Designing a minibinder against a Cocleimonas NADH dehydrogenase assembly factor

A loop phenylalanine was the most distinctive residue of this site, lying near a short helical stretch and a strand. The target was NADH dehydrogenase [ubiquinone] 1 alpha subcomplex assembly factor 3 from Cocleimonas, and the binder had 87 residues.

Target sequence: MKFAEDHNSARYKISAYDNNSVAINGEPYMRSLVLSPMELIADWAPQRYSDLTADHLEAFYRLNAEIIILGTGNTQIFPSADILRRLAEGKIGYEVMDTQAACRTFNILMAEGRNVVAGFFLD

Starting binder: MTFEEMYLEAVLEFAREEGFDVERVLREQPNVKSQEQFAFILLYRALKNGDRDDFELGELIAENIKDFSSIFARIAFKALRKARAQQ

Structure prediction before any mutation:
Amino acid sequence: MKFAEDHNSARYKISAYDNNSVAINGEPYMRSLVLSPMELIADWAPQRYSDLTADHLEAFYRLNAEIIILGTGNTQIFPSADILRRLAEGKIGYEVMDTQAACRTFNILMAEGRNVVAGFFLD
Amino acid sequence: MTFEEMYLEAVLEFAREEGFDVERVLREQPNVKSQEQFAFILLYRALKNGDRDDFELGELIAENIKDFSSIFARIAFKALRKARAQQ
């Protein structure tokens, strides 16, 4: 067998991205979203990064994340104390980066069979 | 000597032992940041600026790290333990 891993069981793959959109299975999304290999939340309440609160992070834990990726938009943003406190209290490893890096990281971790949950902002 | 001063002294000591340039890392902030890097940055900034809220947050993050392979995690964890032992 030439593949060491079968990520075809994942329901969602990021197929393309730019500064304004993320394409998931070929369908473009232009608003903030939460994505795991098996679930897509296309109506994530914080539409802009500045709207993000600690309560919004509950989506990551509800989806049983093994690792959390937060894509903060076109530039990396140092999260507020409330966000970092909630992430620490959740006891799940996390990384914060700009959204294009987050898209690449999501696909890598998904392909490794990890239950990665990523939040993506596009502003 | 306060706890915060003992912690900063320990951070600088362990950073020297690891050959780690604290100021360069703070200057060259990578696009991708792990929780270990957030702990280190918050603790260092808090002590430089006297910000107890940032210190408490950095301390919380550092105490919840489960993977100590990172140089940031090793420095933060060892420095916290040393400073606490001397209170």

At the start, the binder's third helix lay against that phenylalanine, target Phe78. The preceding binder loop ran along target Glu95 to Asp98, and the fourth helix met the target from Ala81 to Lys91. Nothing was measured in a laboratory: every structure and outcome was computed.

1. The first round tried Leu42→Arg in the binder's third helix, where the leucine rested on target Phe78. Predicted affinity fell sharply. The variant could not be placed reliably on the target, probably because a long, charged side chain suited this nonpolar contact poorly.

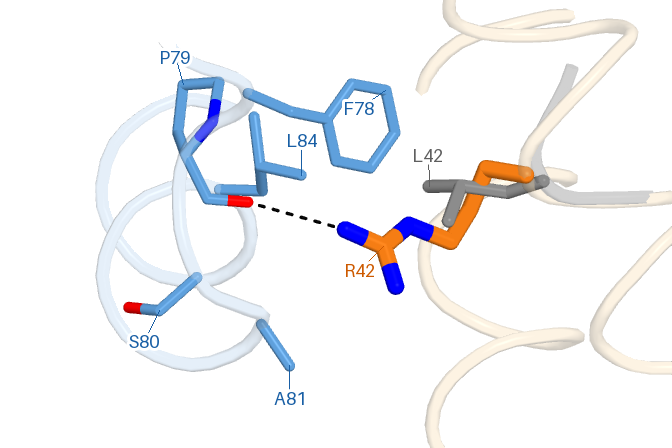
Leu42→Arg near target Phe78, Pro79 and Leu84, with the old side chain gray, the new one orange and target residues blue. The close-ups each come from a single predicted structure, whose polar contacts are dashed; the text goes by what most predictions agree on, which may be fewer bonds.

2. Lys33→Arg changed a binder loop residue that hydrogen-bonded to target Gln76 and, backbone to backbone, to Val96. The variant scored far above the start and became the best design so far. Arginine kept the backbone bond and lay against target Gln76 and Phe78, while binder Asn31 switched to a backbone bond with target Asp98 and binder Asn64 lost its bond to target Lys91. The broad guanidinium group may have offered more packing surface in this pose.

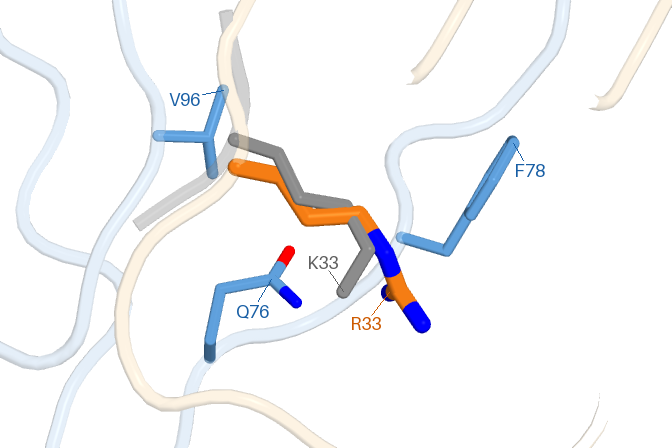
Lys33→Arg with target Gln76, Phe78 and Val96.

3. Ile41→Phe replaced another third-helix residue that touched target Phe78. A large fall in predicted affinity followed. The new ring found no stable partner, and binder Arg33 also lost contact with Phe78. Although both side chains were hydrophobic, the ring probably did not fit the space that isoleucine filled.

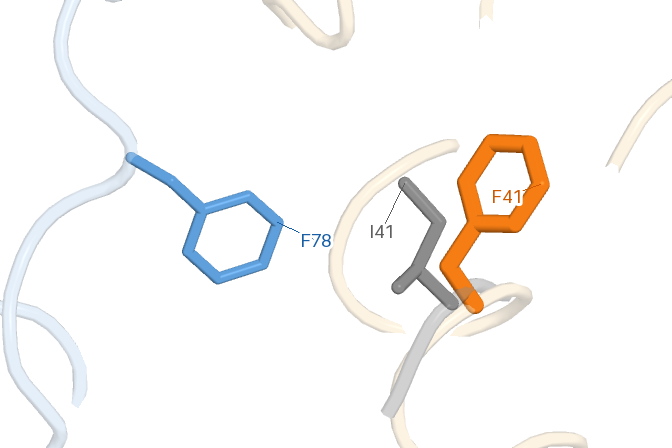
Ile41→Phe beside target Phe78.

4. Ser69→Glu altered a binder loop position with no lasting target contact. The variant scored level with the best design so far and was not kept. Glutamate also stayed clear of the target, which likely explained why its charge mattered little.

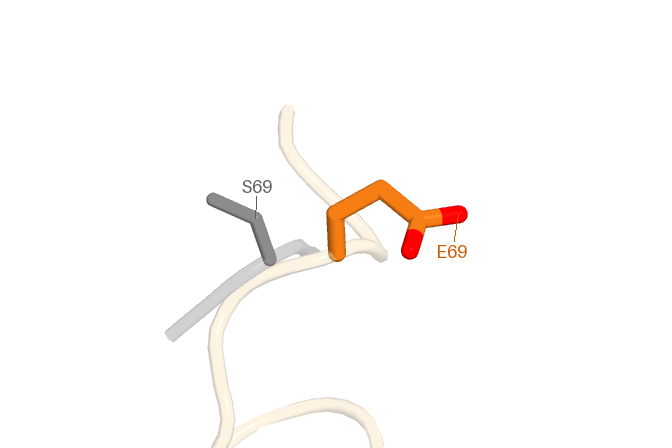
Ser69→Glu, with no target residue near enough to draw.

5. Phe38→Ile exchanged a third-helix ring nestled among target Phe78, Pro79, Leu84, Tyr94 and Val96. Predicted affinity was essentially unchanged, and phenylalanine stayed. Isoleucine no longer reached Pro79 or Tyr94 but kept the other partners, suggesting that a compact, branched hydrophobe could cover enough of this patch.

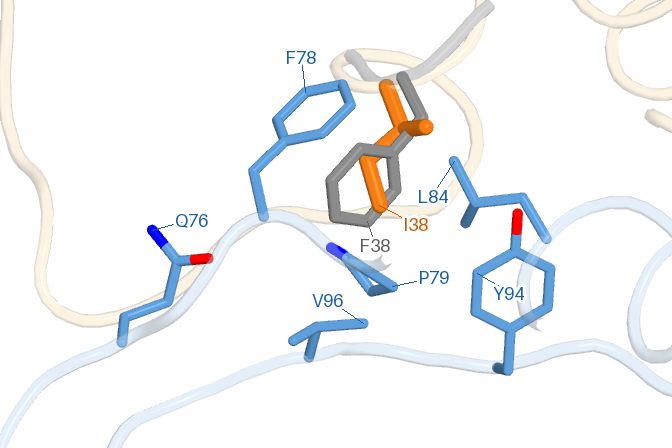
Phe38→Ile among target Phe78, Pro79, Leu84, Tyr94 and Val96.

6. Met1→Glu + Leu26→Lys changed the binder's first residue and one in its second helix, neither in steady contact with the target. Predicted affinity rose, and both substitutions were carried forward. The new residues made no steady contact either, yet the interface shifted. Binder Phe3 reached target Phe78 and binder Asn64 regained target Lys91, while binder Arg33 left Phe78 and binder Asn31 lost its backbone bond to target Asp98. Direct contacts did not explain the gain, and neither substitution could be credited alone.

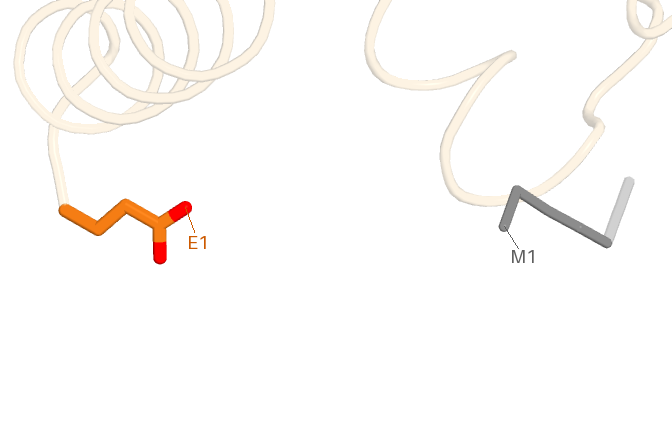
Met1→Glu, with the earlier binder laid onto the variant's pose and no target residue near enough to draw.

7. Met6→Glu, in the binder's first helix, replaced a side chain with no regular partner on the target. Predicted affinity held steady, so methionine remained. Glutamate likewise found no partner, and a new contact between binder Val32 and target Glu95 brought no evident benefit.

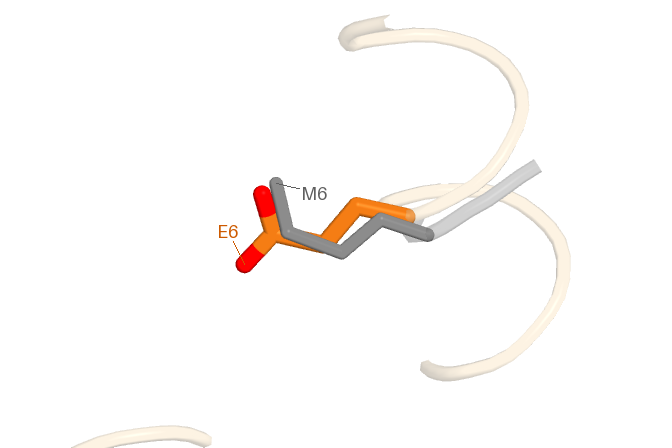
Met6→Glu, with no target residue within drawing range.

8. Leu60→Val shortened a fourth-helix side chain that sat against target Ala88. This variant scored far below the best design so far. Valine only grazed the alanine. Since alanine offered just a methyl group, the binder probably needed leucine's length to close the gap.

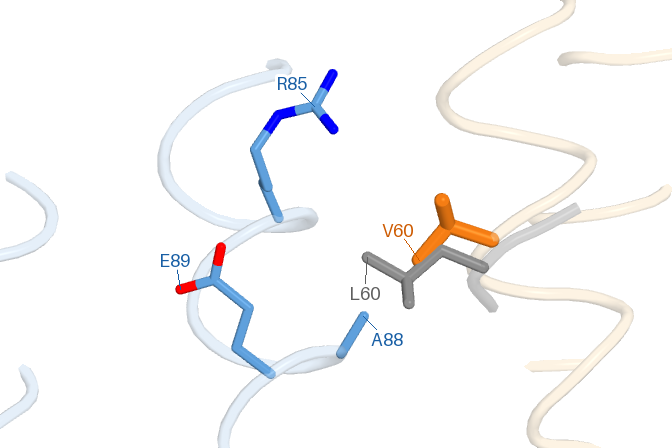
Leu60→Val opposite target Arg85, Ala88 and Glu89.

9. Arg33→Lys restored the binder's original loop residue, at a stage when the arginine merely brushed target Glu95. Predicted affinity rose, making this the best design so far. Lysine settled against Glu95, whose opposite charge may have helped. Read alongside round 2, this suggested that the preferred residue depended on the pose: arginine had lost its Phe78 contact in round 6, and perhaps its advantage with it.

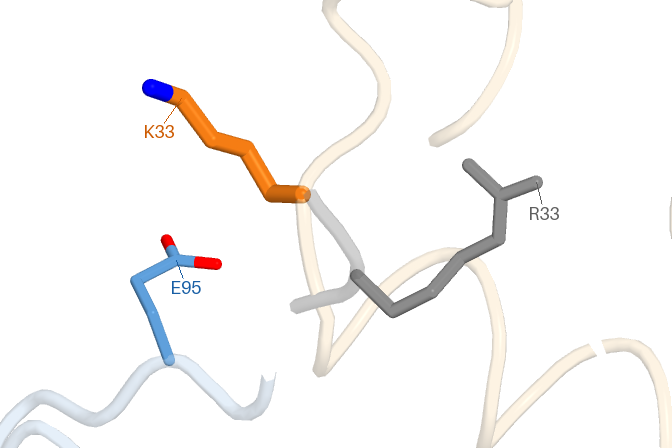
Arg33→Lys beside target Glu95, with the earlier binder laid onto the variant's pose.

10. Ser34→Val changed a third-helix residue that hydrogen-bonded to target Glu95 through both backbone and side chain, and also to the backbone of target Val96. Predicted affinity fell steeply. Valine touched target Tyr94 but made none of those bonds, and binder Glu4 and Gln37 lost their contacts with target Gln76. The small hydroxyl had probably anchored the helix to the target strand in a way a nonpolar branch could not.

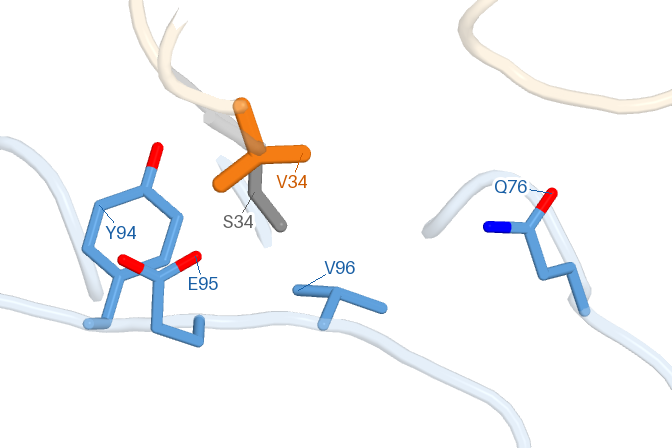
Ser34→Val with target Gln76, Tyr94, Glu95 and Val96.

11. Gln37→Lys replaced a third-helix amide that hydrogen-bonded to target Gln76. The result scored below the best design so far. Lysine made only marginal contact with Gln76, so the lost bond was the likely cause. An amide could both donate and accept hydrogen bonds, whereas charged lysine could only donate.

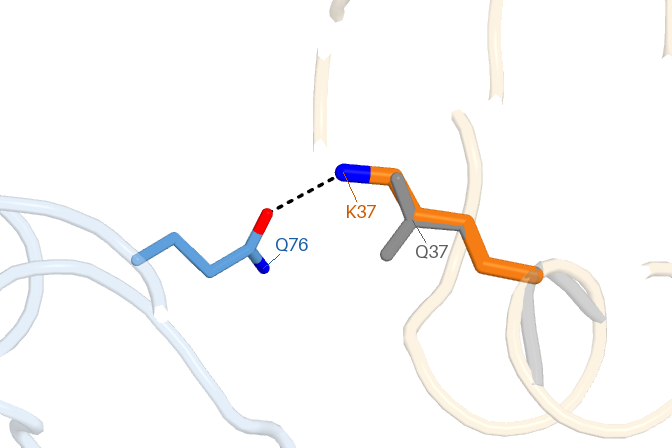
Gln37→Lys next to target Gln76.

12. Asn64→Tyr altered a fourth-helix residue that by now hydrogen-bonded to the backbone of target Ala88. Predicted affinity fell a long way. No dependable arrangement of the complex emerged, leaving the new contacts unknown. Tyrosine was plausibly too bulky to sit where the short amide had met the backbone.

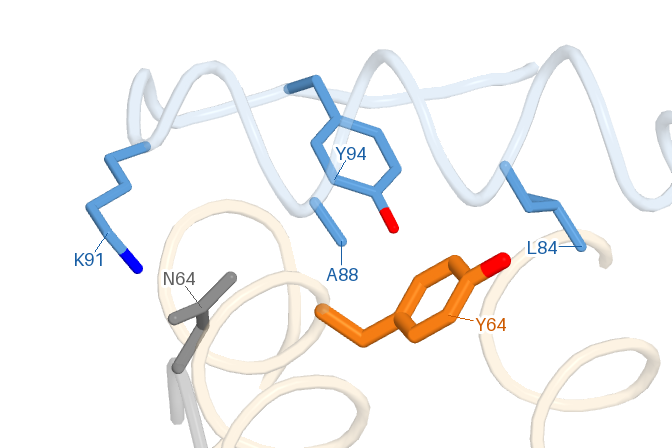
Asn64→Tyr near target Leu84, Ala88, Lys91 and Tyr94, with the variant laid onto the earlier design's pose.

13. Phe38→Gln revisited the binder ring that covered target Phe78, Pro79, Leu84, Tyr94 and Val96. It scored far below the best design so far. Glutamine gained a hydrogen bond to Tyr94 but lost Pro79 and Val96. Since isoleucine had been tolerated on an earlier background, burying a polar group seemed a likelier problem than smaller size.

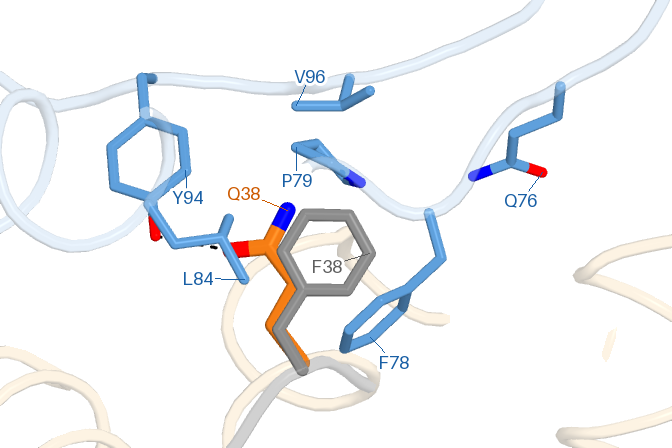
Phe38→Gln among target Phe78, Pro79, Leu84, Tyr94 and Val96.

14. Lys33→Ser shortened the binder loop residue lying against target Glu95. Predicted affinity fell. Serine scarcely reached the glutamate, much like arginine before round 9, which suggested that lysine's close fit against Glu95 was useful in this pose.

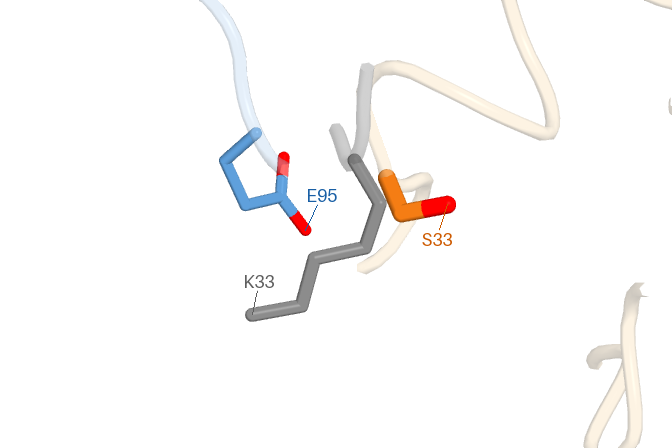
Lys33→Ser beside target Glu95.

15. Phe38→Met put a flexible hydrophobe in place of the binder ring on the patch around target Phe78 and Leu84. The fall in predicted affinity was large. Methionine touched all the same target residues, so its own contacts did not explain the result, although binder Ser34 lost its backbone bond to target Glu95 amid other shifts. One reading that fitted every variant here was that the position needed a side chain both nonpolar and fairly rigid.

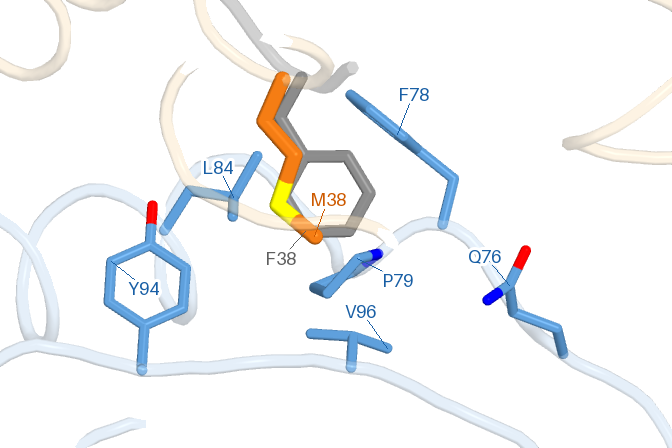
Phe38→Met among target Phe78, Pro79, Leu84, Tyr94 and Val96.

16. Leu57→Phe enlarged a fourth-helix residue tucked against target Ala81, Leu84 and Arg85. The variant scored far below the best design so far. The ring kept Ala81 and Arg85 but lost Leu84, probably because it could not settle as deeply as the branched leucine.

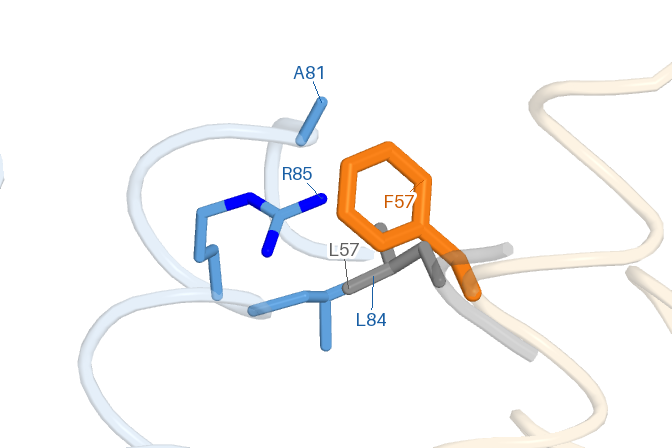
Leu57→Phe against target Ala81, Leu84 and Arg85.

The best design overall came from round 9 and scored far above the start, with a confidently predicted interface. Because position 33 had returned to lysine, it differed from the start only by Met1→Glu + Leu26→Lys.

Final binder: ETFEEMYLEAVLEFAREEGFDVERVKREQPNVKSQEQFAFILLYRALKNGDRDDFELGELIAENIKDFSSIFARIAFKALRKARAQQ

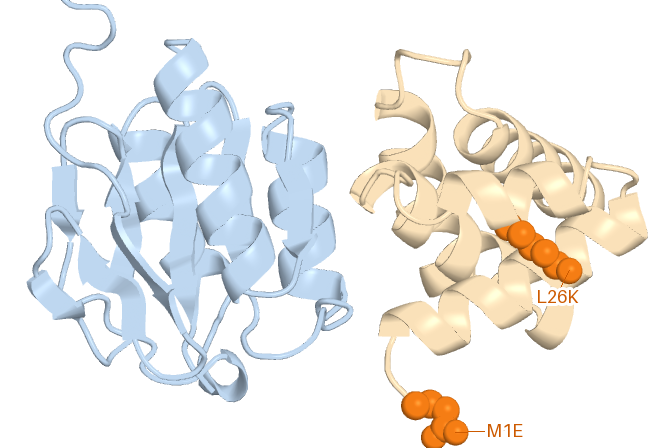
The final complex, with the target pale blue, the binder pale orange and side chains that differ from the start as orange spheres.

For this target, the predictions favored closely fitted hydrophobic side chains. Binder Phe38, Ile41 and Leu42 gathered around target Phe78, with isoleucine an acceptable alternative at position 38. Binder Leu57 and Leu60 supplied the shape and reach to meet the target helix from Ala81 to Ala88.

Around that core, the predictions favored specific polar partners: binder Ser34 for the target strand at Glu95 and Val96, binder Gln37 for target Gln76, binder Asn64 for the backbone of target Ala88 and, in the final pose, binder Lys33 for target Glu95. New charges were tolerated at the positions tried away from the interface. The binder changes to avoid were arginine at 42, glutamine or methionine at 38, aromatic rings at 41, 57 or 64, shorter side chains at 33 or 60, and loss of the hydrogen bonds at 34 or 37.